# Nanobody substitutions against an outer membrane lipoprotein-sorting protein

The target is a bacterial outer membrane lipoprotein-sorting protein, possibly a single domain of it.

Target sequence: MFKFLILISTLSLTLTLVNGEEKQKLTGLDIIKKVDEANNGFKDTVSEVDMELKNRHGKVSTRSMKVKTLEVENDGDKALIIFNRPRDIKGTAFLGISHKVKQDDQWLYLPALKRVKRISSKNKSGPFLGSEFSYEDISSQEVEKYTKYKLIKEEKLNGNDMYVISSVPVDKNSGYSKQIAWVHKTEFRVERIHFYDRKKVHFKTLNNLEYKKYENKFWRPGIMHMVNLINGKETKLFWRNYKFFNDFKDRNFDKNALKRAK

Starting nanobody: QVQLVESGGGLVQPGGSLRLSCAASRSVLYAVLVGWYRQAPGKERESVASHLAYIETKYADSVKGRFTISRDNAKNTVYLQMNSLKPEDTAVYYCTTLYNSEKEESWGQGTQVTVSS

Predicted starting complex, target first:
């Protein structure tokens, strides 16, 4: 009886090793590489975004903006964000040039001052124009920007099976000590992130909601909802009218384009 | 135009503290610049502190480490926390804001700060 149970366990382990090599060996890094691959080839996008900022008392302020992105071969993405409303911030524009390894290049154009201001990499943890998204958050999330990728568990989220992946930023200027991401097991899209501050406190959570698939490949959330657990503030991004393959060029994403952005 | 009303000035002994408040008639969340200036009798107006678009905070060298600018977007209020006050800090303090919808900075009426023993 006892020897039969030991033998059965040994046979099960042996069969698992022989048959399960590819099925059982996904690492946290392997899973994040699949997330990255799911987004490869998007080329460029434009979308309209409504940003809602909610204070701890439930009062809401809104903005409207246009977001343009460009996929760059062998490096991070370029992004141009142009505020359209309200009038008080209309014409403020952001240019981001993300990199896989070196520091990102980020600028803000301030029409009231007629100046382009570079955002120091030491300040990338700061709020993006008072929102709960940081300048670091709005950069492209390259695989190389994180280390110590670990599959820590698998669980359901909103009825879907998830990989739960922890990672640590490489950059010493990061505002985060780690992140924990919920990755959809079959679609390889990020549905939730827990952010840990430099004091190792989980202080904000991103939920990506209302996903739609574009061009038979590219998942994009309709809603990005950031909740700050410490200050009780929230930011929602409502993404509308995604358009892929607009034939954008590098010249559409330079400092001259930033000053001309409307 | 935005209306700005400063308060919290007064008489204080050297080494003391004050917090100035600047109530704005419109959301300071959208201000691309908020700042504090001061003017002592017979002197030119000078910048004390500024906060630019949530990306840059600057202080006059004479107040670095003693003064802190902040904003409370829920209350539409800009603050200047002033610690370790010196007689040289005696001035009228003015709040400023700038919005993209405006040609130039808006100014409050000022609040008197007097530091004397």
């Amino acid at each position: 009886m006892f020897k039969f149970l030991i033998l059965i366990s040994t046979l099960s382990l042996t069969l698992t090793l022989v048959n399960g090599e590819e099925k059982q060996k996904l690492t946290g890094l392997d899973i994040i590489k699949k997330v990255d691959e799911a987004n490869n080839g998007f080329k460029d996008t434009v979308s309209e975004v409504d940003m809602e900022l909610k204070n701890r008392h439930g009062k809401v302020s809104t903005r409207s903006m246009k977001v343009k992105t460009l996929e760059v071969e062998n490096d991070g993405d370029k992004a141009l964000i142009i505020f359209n409303r309200p009038r008080d911030i209309k014409g403020t524009a952001f240019l981001g040039i993300s990199h896989k390894v070196k520091q990102d290049d980020q600028w803000l154009y301030l029409p009231a001052l007629k100046r382009v201001k570079r955002i120091s990499s030491k300040n990338k943890s700061g709020p993006f124009l008072g929102s709960e998204f940081s300048y670091e958050d709005i950069s492209s999330q390259e695989v190389e920007k994180y280390t110590k990728y670990k599959l820590i568990k698998e669980e359901k989220l909103n009825g879907n099976d998830m990989y739960v992946i922890s990672s640590v930023p490489v950059d010493k200027n990061s505002g985060y000590s780690k992140q924990i991401a919920w990755v959809h097991k079959t679609e390889f899209r990020v549905e939730r992130i827990h952010f840990y501050d430099r004091k190792k406190v989980h202080f904000k959570t991103l939920n990506n909601l209302e996903y739609k698939k574009y061009e038979n490949k590219f998942w994009r959330p309709g809603i990005m909802h950031m909740v700050n657990l410490i200050n009780g503030k929230e930011t929602k991004l409502f993404w509308r009218n995604y358009k892929f393959f607009n034939d954008f060029k590098d010249r559409n994403f330079d400092k001259n384009a930033l000053k001309r952005a409307k | 135009q935005v209306q700005l009303v400063e308060s919290g000035g007064g008489l204080v002994q050297p080494g003391g503290s004050l917090r100035l408040s600047c109530a704005a008639s419109r959301s300071v969340l959208y201000a691309v610049l908020v700042g504090w200036y001061r003017q002592a009798p017979g002197k030119e107006r000078e910048s004390v502190a500024s906060h630019l678009a949530y990306i840059e905070t600057k202080y006059a060298d004479s107040v670095k480490g003693r003064f802190t600018i902040s904003r409370d977007n829920a209350k539409n209020t800009v603050y200047l926390q002033m610690n370790s006050l010196k007689p040289e800090d005696t001035a009228v303090y003015y709040c400023t804001t700038l919005y993209n919808s405006e040609k130039e900075e808006s100014w409050g009426q000022g609040t008197q700060v007097t530091v004397s023993s």

The site includes the target's P86–K90 loop, a nonpolar surface around L108, L110, L113 and L129, and basic residues such as R63 and K117. Numbering is sequential along each chain and follows no antibody scheme. Below, residues belong to the nanobody unless assigned to the target. All structures are modelled, so every effect on binding is a prediction, not a measurement.

## 1. L29→G

L29, in CDR1, rests against target L53. Removing its side chain is predicted to be advantageous, and the mutant becomes the current lead. G29 only grazes target R63, but the backbone of framework A74 gains a hydrogen bond to target K59, and K58 no longer sits near the like charge of target K117. The benefit may come from these indirect shifts.

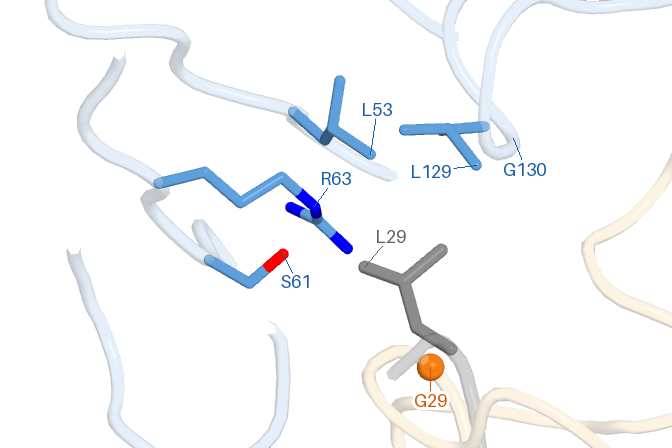
L29→G near target L53, S61 and R63, with the old side chain gray, the new one orange and target residues blue. Dashes in these pictures mark polar contacts in a single prediction; the text goes by what most predictions agree on, which may be fewer bonds.

## 2. N100→S

N100, in CDR3, pairs backbone to backbone with target D88. It also hydrogen-bonds to target T92 and the main chain of target I89, K90 and A112, and lies against target I89 and P111. Serine is predicted to be highly damaging. It holds on to target D88 and still touches target I89, but loses the other bonds, probably because a short hydroxyl side chain cannot span the same partners as an amide.

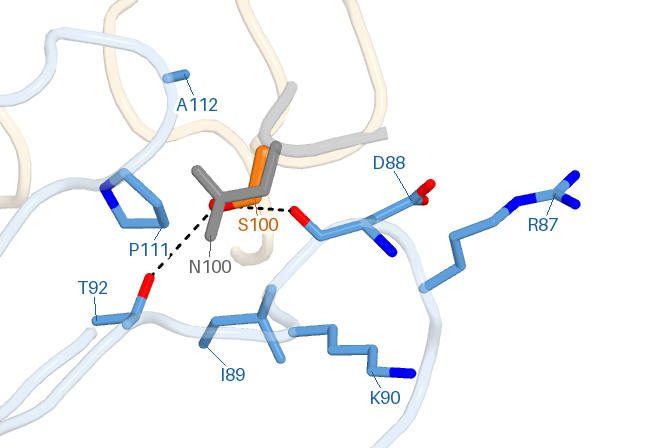
N100→S among target D88, I89, K90, T92 and A112.

## 3. L52→D

L52, in CDR2, contacts target L110. The mutant underperforms in silico. D52 forms a salt bridge with target K117 but gives up target L110, while I55 loses target Y135. The new charge pair apparently does not repay the lost nonpolar contact.

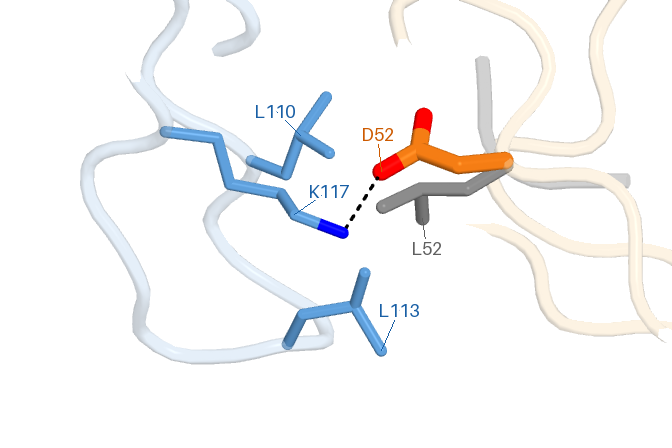
L52→D beside target L110, L113 and K117.

## 4. A53→R

The methyl group of A53, in CDR2, also meets target L110. This mutant is expected to be a far weaker binder. No reliable bound arrangement emerges, plausibly because a long, charged side chain fits poorly against this leucine-rich surface.

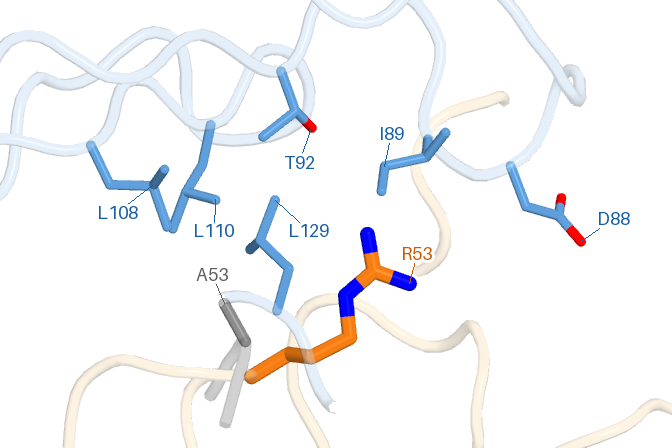
A53→R with target T92, L108, L110 and L129.

## 5. L52→Y + Y54→S + N100→H

L52 touches target L110, Y54 covers target L129 and G130, and N100 bonds to the target's D88–K90 stretch. Together the substitutions are predicted to be severely deleterious. The complex is too uncertain to show new contacts. Disrupted bonding at position 100 is a reasonable suspect, though the CDR2 changes may contribute.

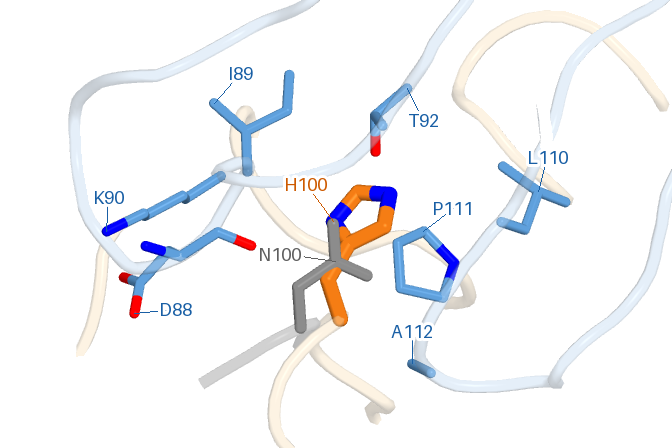
N100→H, overlaid on the earlier design's pose, near target D88, I89, T92 and P111.

## 6. L98→I + N100→D + S101→R

In CDR3, L98 leans on target A112 and L113, N100 makes its hydrogen-bond network, and S101 touches target R87 and bonds to target D88. The mutant underperforms badly in silico, and its placement is unresolved. Aspartate lacks asparagine's side-chain donor and would bring negative charge near target D88, which may explain part of the loss.

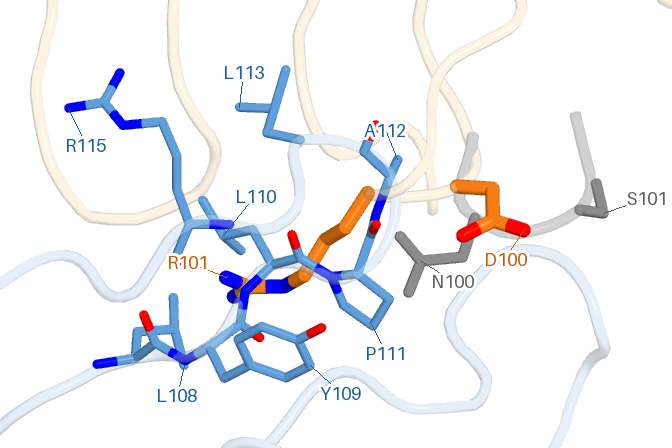
N100→D + S101→R, superimposed on the earlier design's pose, with target L110, P111, A112 and L113.

## 7. A53→G + E56→D + T57→K

A53 contacts target L110, E56 forms a salt bridge with target K117, and T57 has no lasting partner. The combination is predicted to be harmful. D56 keeps the bridge, K57 stays unengaged and A74 gains contact with target N55. However, G53 only skims target L108, L129 and Y135, and I55 loses target K117, so looser CDR2 packing may be responsible.

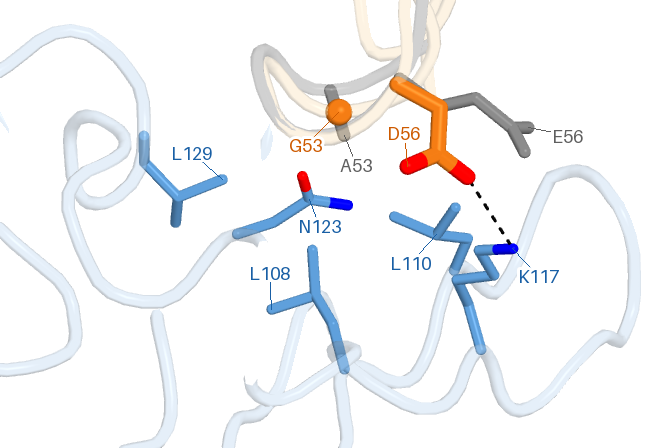
A53→G + E56→D near target L108, L110, K117 and L129.

## 8. Y30→N + E56→Y + N100→I

Y30, in CDR1, bonds to the backbone of target T62 and lies against target R63, P86 and D88. E56 pairs with target K117, and N100 grips the target loop. Much weaker binding is expected, with no dependable model of the complex. Isoleucine cannot make side-chain hydrogen bonds, a likely cost that is not separable from the other changes.

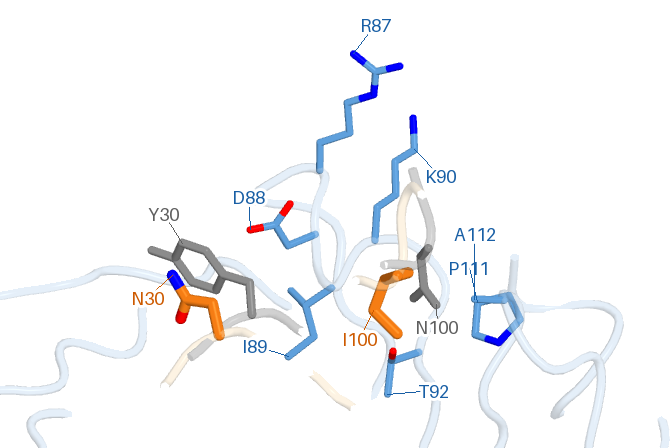
N100→I + Y30→N with target D88, I89, K90 and T92.

## 9. G29→L + E56→D + N100→S

G29 brushes target R63, E56 bridges to target K117, and N100 bonds to target T92 and the adjoining loop. This set is predicted to be very damaging. The binding geometry is uncertain, but serine at position 100 is costly alone in mutant 2 and could account for the result.

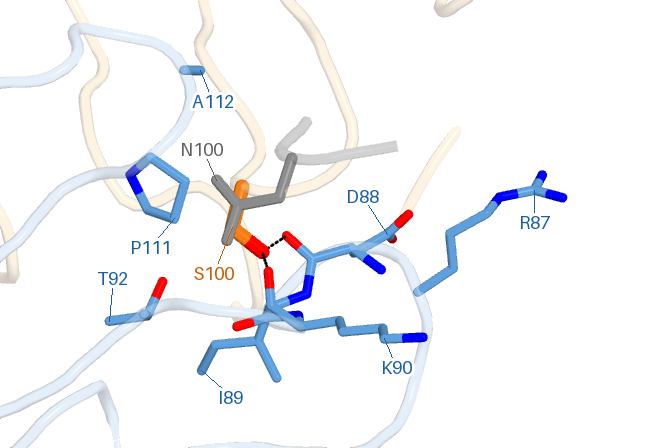
N100→S beside target D88, I89, T92 and P111.

## 10. A53→L + E56→Y + L98→I

A53 meets target L110, E56 pairs with target K117, and L98 contacts target A112 and L113. In silico, the mutant underperforms the current lead by a wide margin. I98 keeps the same partners, but L53 shifts to target L129, and Y56 touches target K117 without a salt bridge. R26 also approaches the like charge of target R87, and A74 loses its bond to target K59. Added bulk and poorer charge pairing may both matter.

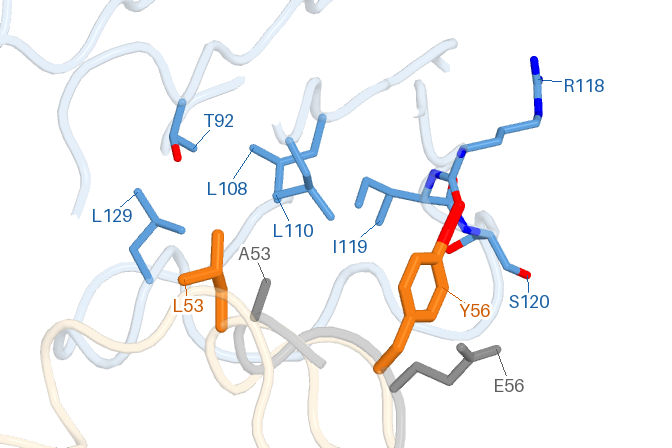
A53→L + E56→Y near target L108, L110, I119 and L129.

## 11. I55→E + L98→W + Y99→L

I55 nestles among target L108, K117, I119 and Y135. L98 meets target A112 and L113, and Y99 lies against target D88. The substitutions are predicted to be strongly deleterious, and no trustworthy pose results. A carboxylate in a largely nonpolar patch or crowding by tryptophan could each contribute.

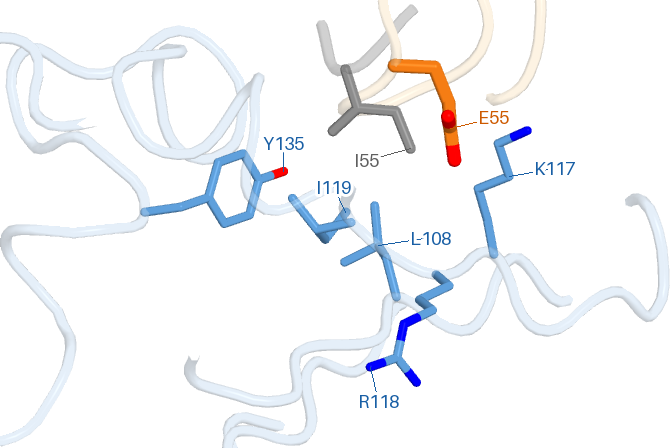
I55→E, placed on the earlier design's pose, among target L108, K117, I119 and Y135.

## 12. Y30→R + N100→Y + S101→G

Y30, N100 and S101 all engage target D88 and its loop neighbours. The mutant is expected to be a much weaker binder. Its contacts cannot be assigned reliably, though the result fits the pattern of the earlier mutants lacking N100.

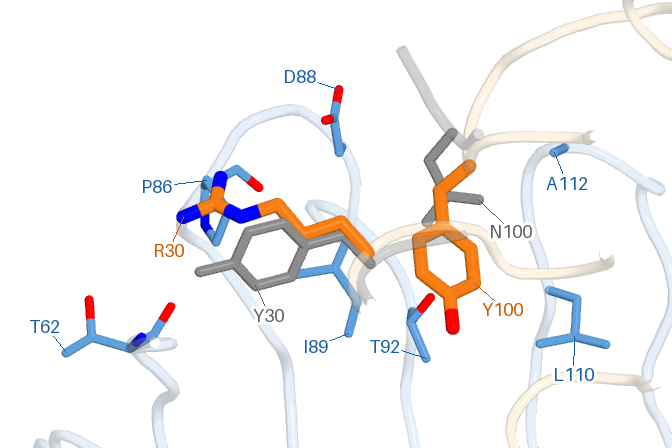
N100→Y + Y30→R, overlaid on the earlier design's pose, with target T62, P86, D88 and T92.

## 13. G29→L + Y30→N + E56→D

G29 grazes target R63, Y30 spans target T62, R63, P86 and D88, and E56 pairs with target K117. This mutant outperforms in silico and becomes the current lead, reversing the first substitution.

L29 regains target L53, N30 hydrogen-bonds to target R63 and touches target D88 and I89, and D56 preserves the salt bridge. In the framework, D72 gains a salt bridge with target R56, while A74 trades its bond to target K59 for contact with target N55. The gain may reflect this combined rearrangement. Each substitution also appears in an earlier mutant that underperforms, so a poor combination need not rule out its parts.

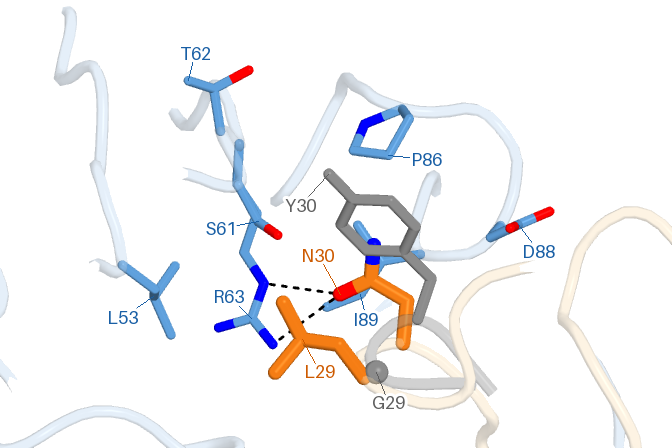
Y30→N + G29→L beside target L53, R63, D88 and I89.

## 14. Y54→N

Y54 lies over target L129 and G130. Asparagine here is predicted to be harmful. It makes only glancing contact with target P127, L129 and G130, suggesting that this loop is better covered by a broad ring than by a small amide.

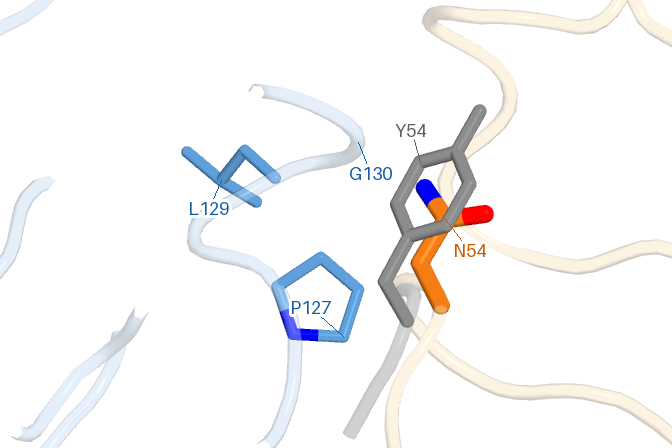
Y54→N next to target P127, L129 and G130.

## 15. R26→N + T57→K + K58→N

R26, in CDR1, forms a salt bridge with target D88, T57 has no stable contact, and K58 sits near target K117. The set is predicted to be neutral and is not carried forward. N26 scarcely reaches target D88, N30 loses that contact, and neither K57 nor N58 engages the target. Relief of lysine–lysine repulsion may offset the lost bridge, or both may matter little.

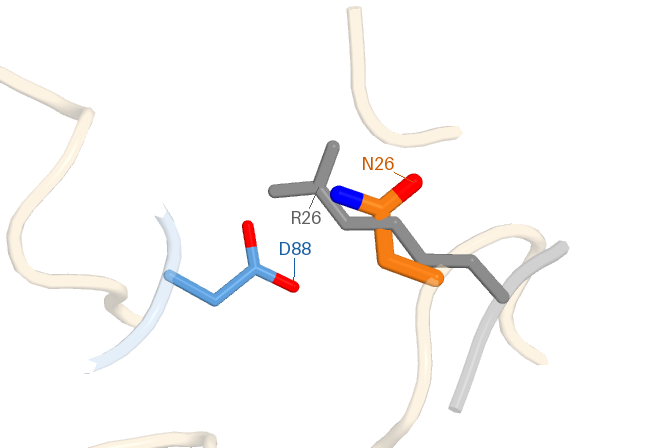
R26→N with target D88.

## 16. R26→N + V34→I + T57→K

R26 pairs with target D88, while V34 in CDR1 and T57 in CDR2 make no persistent contact. These substitutions are predicted to be beneficial, and the mutant becomes the current lead. N26 only brushes target D88, I34 and K57 remain unengaged, and V32 loses target L113. The contacts do not explain the gain. This mutant differs from mutant 15 at both positions 34 and 58, so I34 cannot take sole credit.

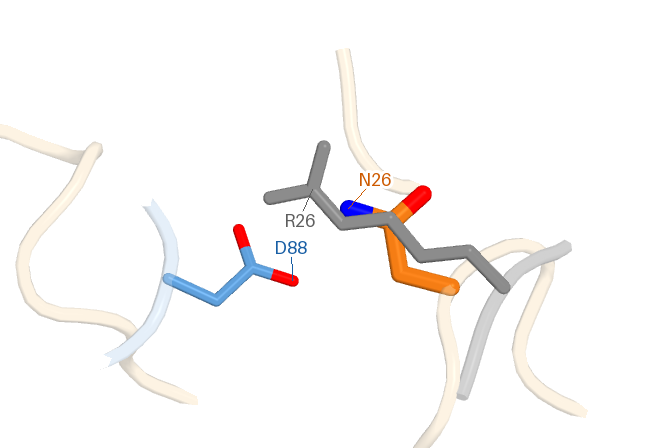
R26→N shown beside target D88.

## The resulting design

Mutant 16 is the best overall and is expected to be a far stronger binder than the start, with a confidently modelled interface. It carries R26→N + Y30→N + V34→I + E56→D + T57→K.

Final nanobody: QVQLVESGGGLVQPGGSLRLSCAASNSVLNAVLIGWYRQAPGKERESVASHLAYIDKKYADSVKGRFTISRDNAKNTVYLQMNSLKPEDTAVYYCTTLYNSEKEESWGQGTQVTVSS

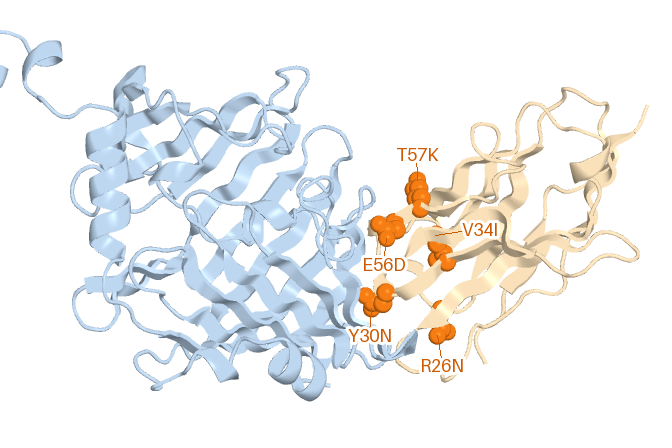
The whole final complex, with the target pale blue, the nanobody pale orange and side chains that differ from the start as orange spheres.

## What this target wants from a binder

The predictions favor asparagine at CDR3 position 100, where it bonds to target T92 and nearby backbone. Every mutant replacing it fares far worse, although only serine is tested alone. L98, Y99 and S101 supply the flanking contacts.

In CDR2, they favor nonpolar coverage of the target's leucine-rich surface: leucine at 52, a small alanine at 53, an aromatic ring at 54 and isoleucine at 55, with an acid at 56 facing target K117. In CDR1, the preferred design sets L29 against target L53 and N30 against target R63, and does without the R26 salt bridge. Support for positions 30, 55 and 56 comes only from combined substitutions.

The models argue against replacing N100, introducing charge at 52, 53 or probably 55, adding bulk at 53, and exchanging the ring at 54 for a small polar side chain.